Shaping a nanobody against a Rhodanobacter antitoxin

The target was a Rhodanobacter protein containing an antitoxin Xre/MbcA/ParS-like toxin-binding domain: MRLQARKMKGGIKSKNSAVRKMVVKTVTRRILKPLRHVEALEAVRSGLLPQELNILIERGYARAELVRLVGPRSTIERKLSGSIRLDLQESDRLARLSRIIAKAEAVFGNAEKARHWMERPSSRLPRGESPLSLLDTDGGTQVVTERLLQIEHGIFA

The starting binder was a 126-residue nanobody: QVQLVESGGGPVEAGGSLRLSCAASGRTFSNYAYAWFRQAPGKEREFLSVLYWKYGSTSIADSVKGRFTMSRDPAKITVYLQMNGLKPEDTAVYYCAAQKPDLLLGIDIPSTYDDWGQGTQVTVSS

Folding the sequences together gives this model.
């Protein structure tokens, strides 16, 4: 049975090192979460700033791949350089990308583990693609989502 | 929740520089992202920059990129906005705000920020 990531529990104690290690290791709140429902709807409809990609780039995701997943490269790069809001379709794709990455972080409890899983090519995926590369279509996104749910709930064939 | 106190505002001549400070406090201060916004008279609050405390990573709005830089001092639990090449149109009240770093989207939307400082006035004379 797989449990949700735990909240941080108090500070470091100097007694019983086994308990301290477990508490320190498992009580981080650094995983990503989606916006609240109303705010998420409003953000996408208003048009996201392309700078929203920067947090993902700083987590180690390749800029070129993130841009490809949002829209045509020349269009997205121009909007990045000019600080021009994304249109509705581009914003929706960025929100979808961000939501899946946040889900992966919640499932693995660790941003670096989530990134490695998202980037790892798999023979179980079409043409040996990575979960990240599959986020270019709604169908690929559904495949990745289902895999994450299986991992979260500990359900395998 | 975190408490935020801005300082370092004041009058400055065009072309000058100013560094704003935002001292953060609270048990969970390290779990937050910190942002600078500004509000000129009669305008909406404008996003300037965000820093994710745990990772130290930042994003800067294009309107001020190359002139403004965000940073932190972990020892003082303080974030900074370094403003160079100031112009009269930079005149505004500057606000520090904080949100939990589990919100990936909406970094320029004030309603996604839970905690706000009182603001500090920056006035750039021509």

The site was mostly helical, mixing nonpolar target residues such as A40, L49 and I55 with polar Q51 and N54 and charged R36, E52 and R59. Numbering runs sequentially along each chain, not by an antibody scheme. All the structures and binding effects here came from computation rather than measurement. Each variant was compared with the baseline, the best design so far. The first baseline, the starting nanobody, had no reliable pose on the target.

1. With T58V in CDR2 and I107V in CDR3, engagement with the target was predicted to be impaired. Neither design could be placed reliably, so contacts offered no explanation, and both substitutions were dropped.

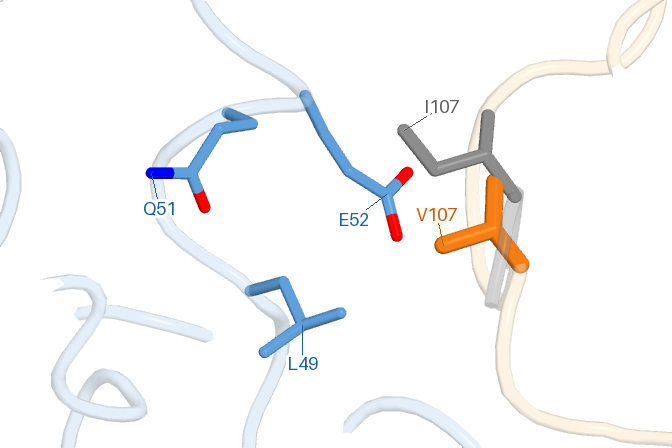
I107V near target L49, Q51 and E52, with the old side chain gray, the new one orange and target residues blue. Throughout, dashed lines are the polar contacts of just the one model drawn; the discussion ignores those that don't recur across predictions.

2. With L103M and G106Q in CDR3, the complex was expected to form less readily. One substitution added flexibility and the other gave glycine a polar side chain, but the pose remained uncertain and neither could be singled out. The baseline stayed.

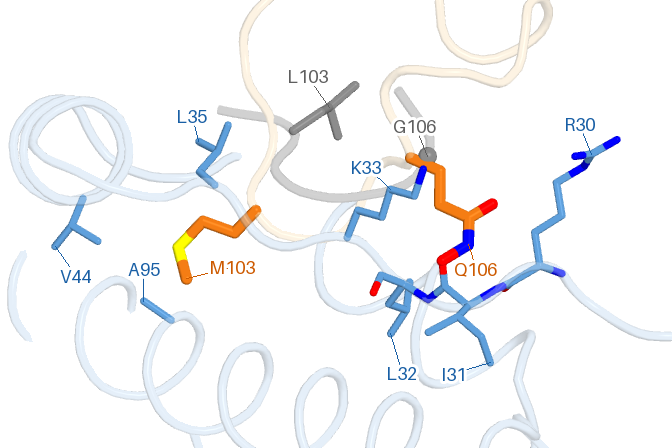
L103M and G106Q near target L32, K33 and L35, with the old binder laid onto the new pose.

3. When Y52L in CDR2 and T112I in CDR3 were applied, predicted binding strengthened. A credible pose emerged, with binder L52 against target I55, a natural hydrophobic pairing, while binder I112 only grazed target R36 and E39. The pair entered the baseline, their separate contributions unknown.

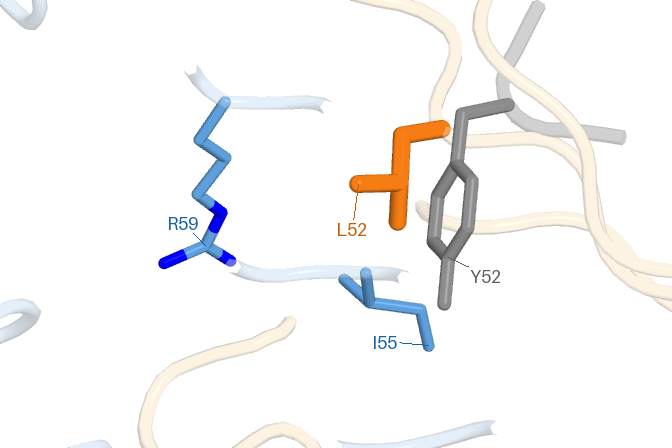
Y52L beside target I55 and R59.

4. With T58R and S59R in CDR2 plus L105N and I112R in CDR3, modelled engagement was severely impaired. Binder L105 had rested against target A40, A95 and S98, while the other three made only glancing contact. Afterwards no reliable pose remained. Lost hydrophobic packing or three added positive charges could have been responsible, and nothing was kept.

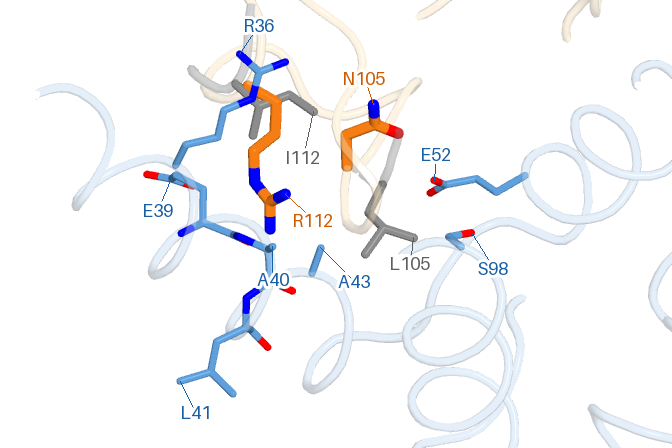
L105N and I112R near target R36, E39, A40 and S98, with the variant laid onto the earlier pose.

5. With I107L alone, the complex was predicted to form less readily. Binder I107 had packed against target Q51, E52 and I55; leucine retained only the E52 packing and backbone hydrogen bond. The pose shifted, adding contacts with target L48, L49 and S83 but breaking the salt bridge from binder D114 to target R36. The losses apparently outweighed the gains, and the baseline stood.

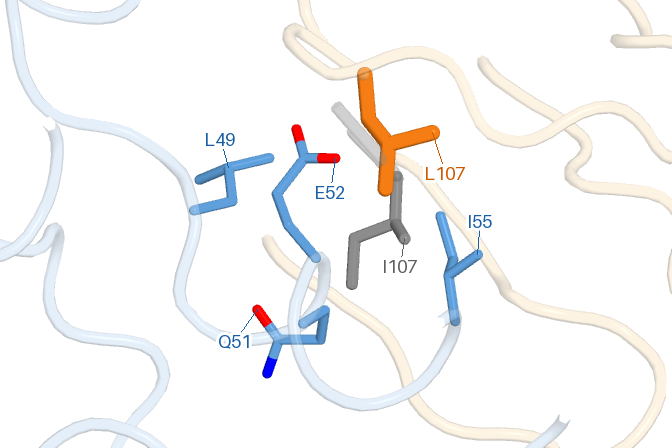
I107L among target L49, Q51, E52 and I55.

6. When S59H was applied in CDR2, computed binding weakened. The serine had brushed target Q51, N54 and I55, whereas the variant had no dependable pose. Perhaps the ring was too bulky there. Serine stayed.

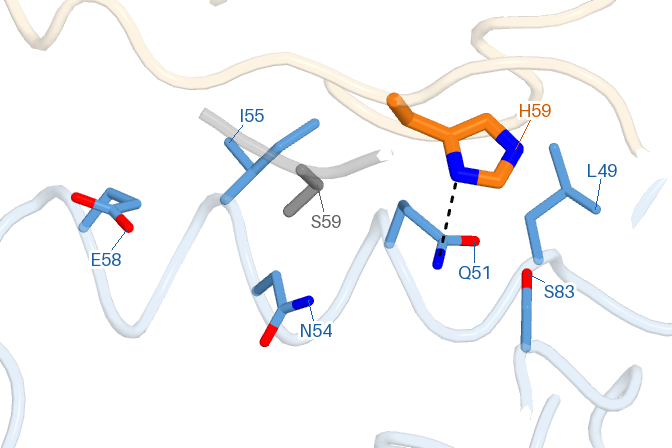
S59H near target L49, Q51, N54 and I55.

7. With I112Y, engagement was expected to suffer. Isoleucine's light touch on target R36 and E39 gave way to an uncertain pose, suggesting that an aromatic ring suited this charged patch poorly. The baseline was unchanged.

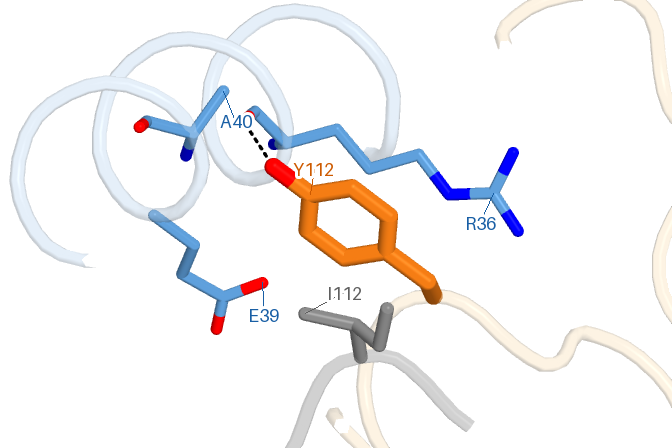
I112Y beside target R36, E39 and A40.

8. With T58W, the complex was predicted to form more readily. Threonine had scarcely reached target E58, and tryptophan made no lasting target contact. However, binder I60 gained a backbone hydrogen bond to target Q51, so the benefit may have been indirect. T58W was carried forward.

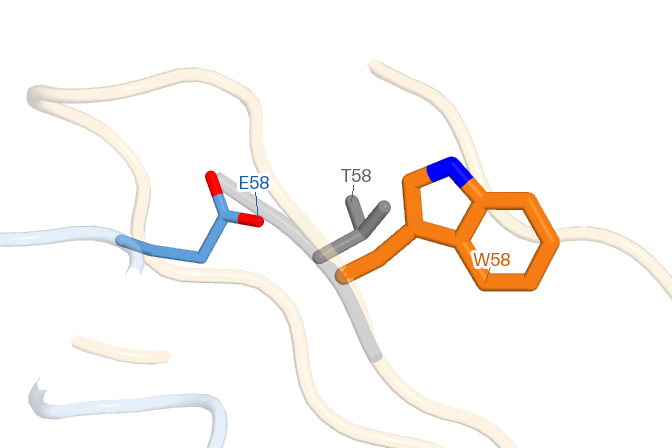
T58W with target E58.

9. When Y55Q in CDR2 and I107L were applied, modelled binding strengthened. Binder Y55 had leaned on target R59; glutamine instead hydrogen-bonded to the backbone of target N54 and packed against N54 and E58. Binder L107 kept isoleucine's contacts with target Q51 and E52 and added I55. As the pose shifted, the hydrogen bond from binder I60 to target Q51 gave way to one from binder S59. Both substitutions were kept. Since I107L alone had fared worse earlier, either glutamine supplied the gain or leucine depended on its new surroundings.

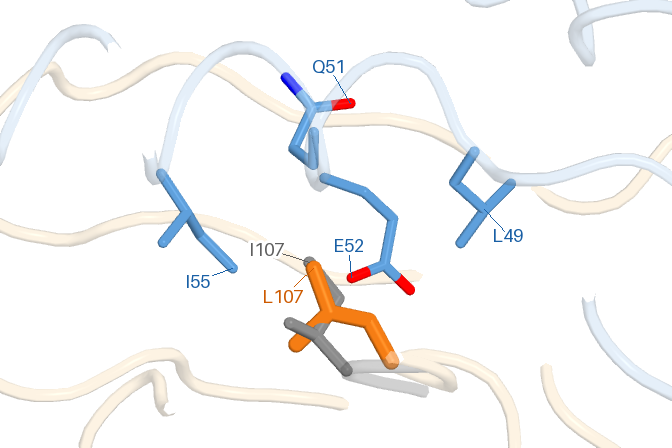
I107L with target L49, Q51, E52 and I55.

10. With N31S in CDR1 and W58T, predicted engagement was roughly preserved. Binder position 31 held no steady contact either way. At position 58, faint contact with target Q51 and S83 became backbone hydrogen bonds to both, but binder L105 lost its packing on target E52. These changes may have cancelled, and the baseline stayed.

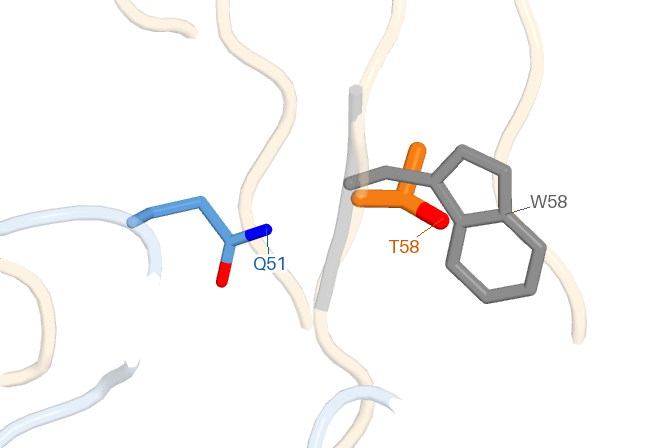
W58T beside target Q51.

11. With L52Q, the complex was expected to form far less readily. The leucine had nestled against target Q51, N54, I55 and E58. Glutamine hydrogen-bonded to target N54 and the Q51 backbone, but the pose moved: binder Q55 lost its bond to target N54, and binder L103 left target R59 and I101. New hydrogen bonds seemingly could not replace nonpolar packing, so leucine remained.

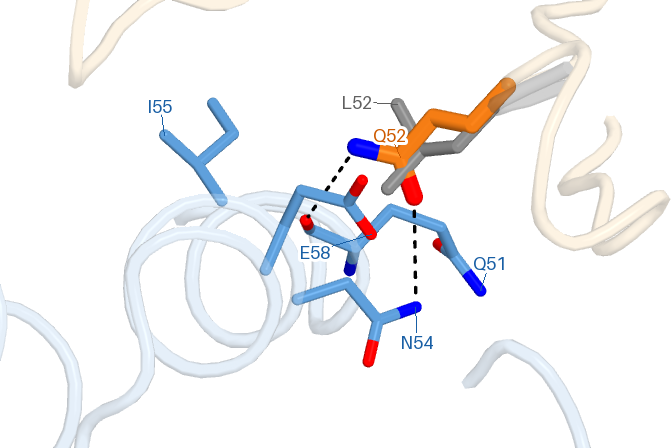
L52Q among target Q51, N54, I55 and E58.

12. When N31S was applied alone, computed binding persisted about unchanged. Neither asparagine nor serine touched the target consistently, which probably explained the indifference. The baseline held.

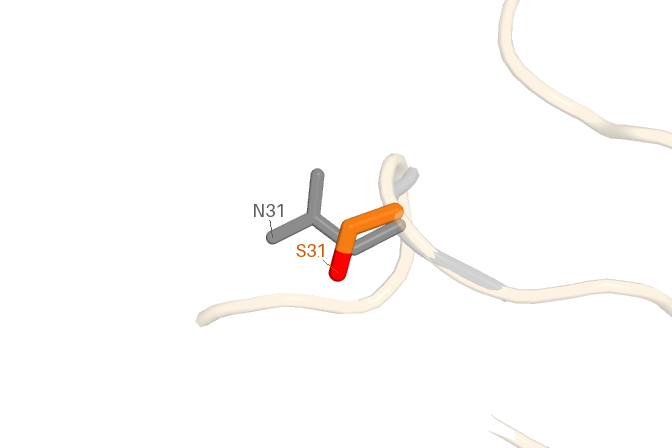
N31S, with no target residue close enough to draw.

13. With N31S and W58T plus Q99R and I112T in CDR3, engagement was predicted to be enhanced. Binder T58 again made backbone hydrogen bonds to target Q51 and S83, binder S59 settled against target L49, and binder S31 stayed unengaged. Binder positions 99 and 112 had lacked steady contacts; now T112 packed against target R36, and R99 sat near that same arginine, a like-charge pairing that did not explain a gain. Because N31S with W58T had been neutral, the CDR3 substitutions presumably mattered, though neither was isolated. All four were kept.

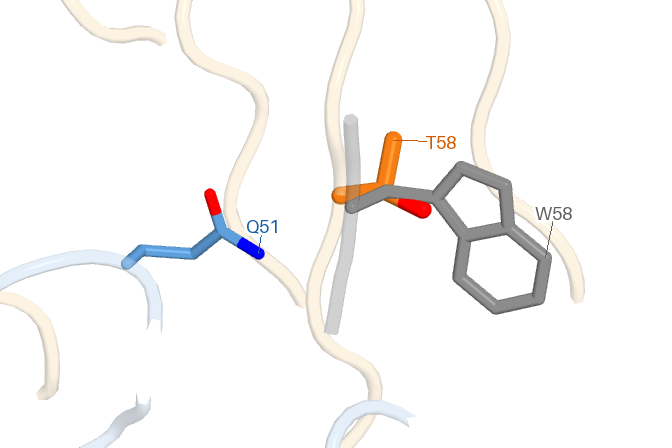
W58T next to target Q51.

14. With T112Q, the modelled complex formed about as readily. Glutamine kept the packing on target R36 and hydrogen-bonded to its backbone, and binder S111 also gained a bond to that residue. The cost of shedding water and ordering a longer side chain may have offset these bonds. Threonine stayed.

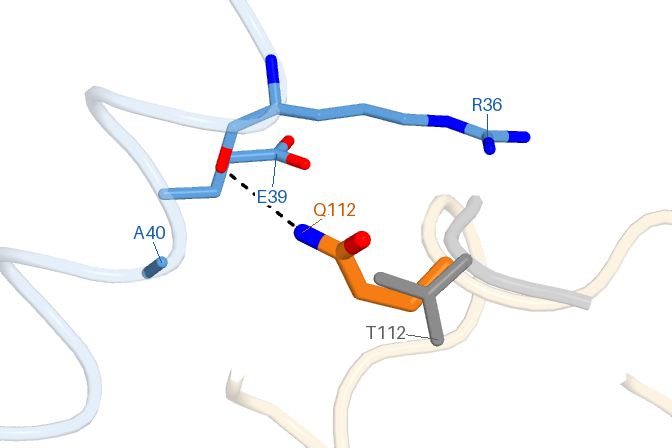
T112Q near target R36, E39 and A40.

15. When L52Y and L103G were applied, predicted binding weakened. Tyrosine kept leucine's contacts with target N54, I55 and E58. Binder L103, however, had lain against target L56, R59, I101 and A102, whereas glycine merely skimmed target K33 and I55 in a shifted pose. Losing that hydrophobic side chain was a plausible cause, although tyrosine could have contributed. Neither was kept.

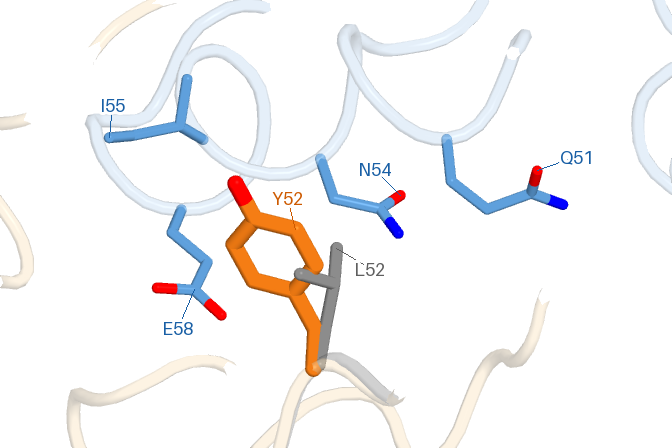
L52Y near target Q51, N54, I55 and E58, with the old binder laid onto the new pose.

16. With L107R, engagement was expected to be severely impaired. Leucine had packed against target Q51, E52 and I55 and made a backbone hydrogen bond to E52; arginine left no trustworthy pose. Despite the nearby glutamate, a long charged side chain apparently did not fit, and leucine stayed.

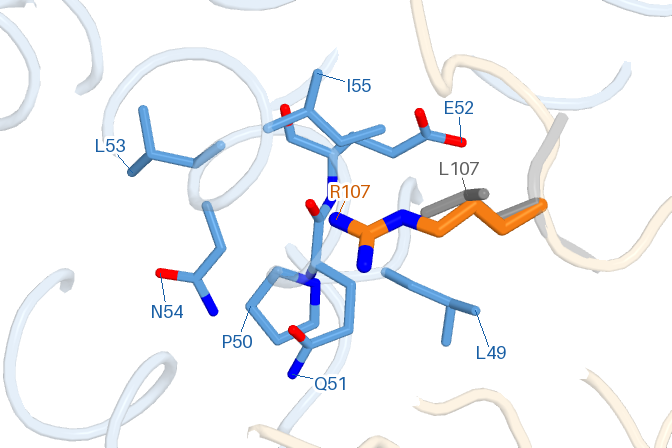
L107R near target L49, Q51, E52 and I55, with the variant laid onto the earlier pose.

Variant 13 was the best overall, with a confidently modelled interface and far better predicted binding than the start. It carried N31S, Y52L, Y55Q, Q99R and I107L, with positions 58 and 112 back at threonine: QVQLVESGGGPVEAGGSLRLSCAASGRTFSSYAYAWFRQAPGKEREFLSVLLWKQGSTSIADSVKGRFTMSRDPAKITVYLQMNGLKPEDTAVYYCAARKPDLLLGLDIPSTYDDWGQGTQVTVSS

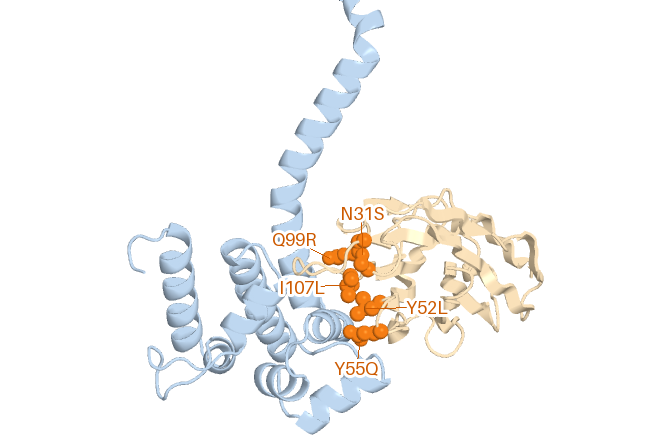
The final complex, with the target pale blue, the binder pale orange and side chains differing from the start as orange spheres.

So what did this target want? The predictions favored aliphatic side chains against its helices: binder L52 and L107 on target I55, binder L103 on target L56 and I101, and binder L105 on target A40, L48 and A95. Support was clearest for binder positions 52 and 107, since 103 and 105 changed only alongside other substitutions.

Around those leucines, the favored design placed polar groups. Binder Q55 bonded to the backbone of target N54, the small binder residues S57, T58 and S59 to target Q51, and the CDR3 backbone to target E52. Binder D102 and D108, never varied, formed salt bridges with target R36 and R85, respectively. Threonine or glutamine served about equally at binder position 112.

The predictions argued against glutamine at binder position 52, arginine at 107, histidine at 59 and tyrosine at 112. Above all, they favored preserving the leucine packing over trading it for hydrogen bonds or charge.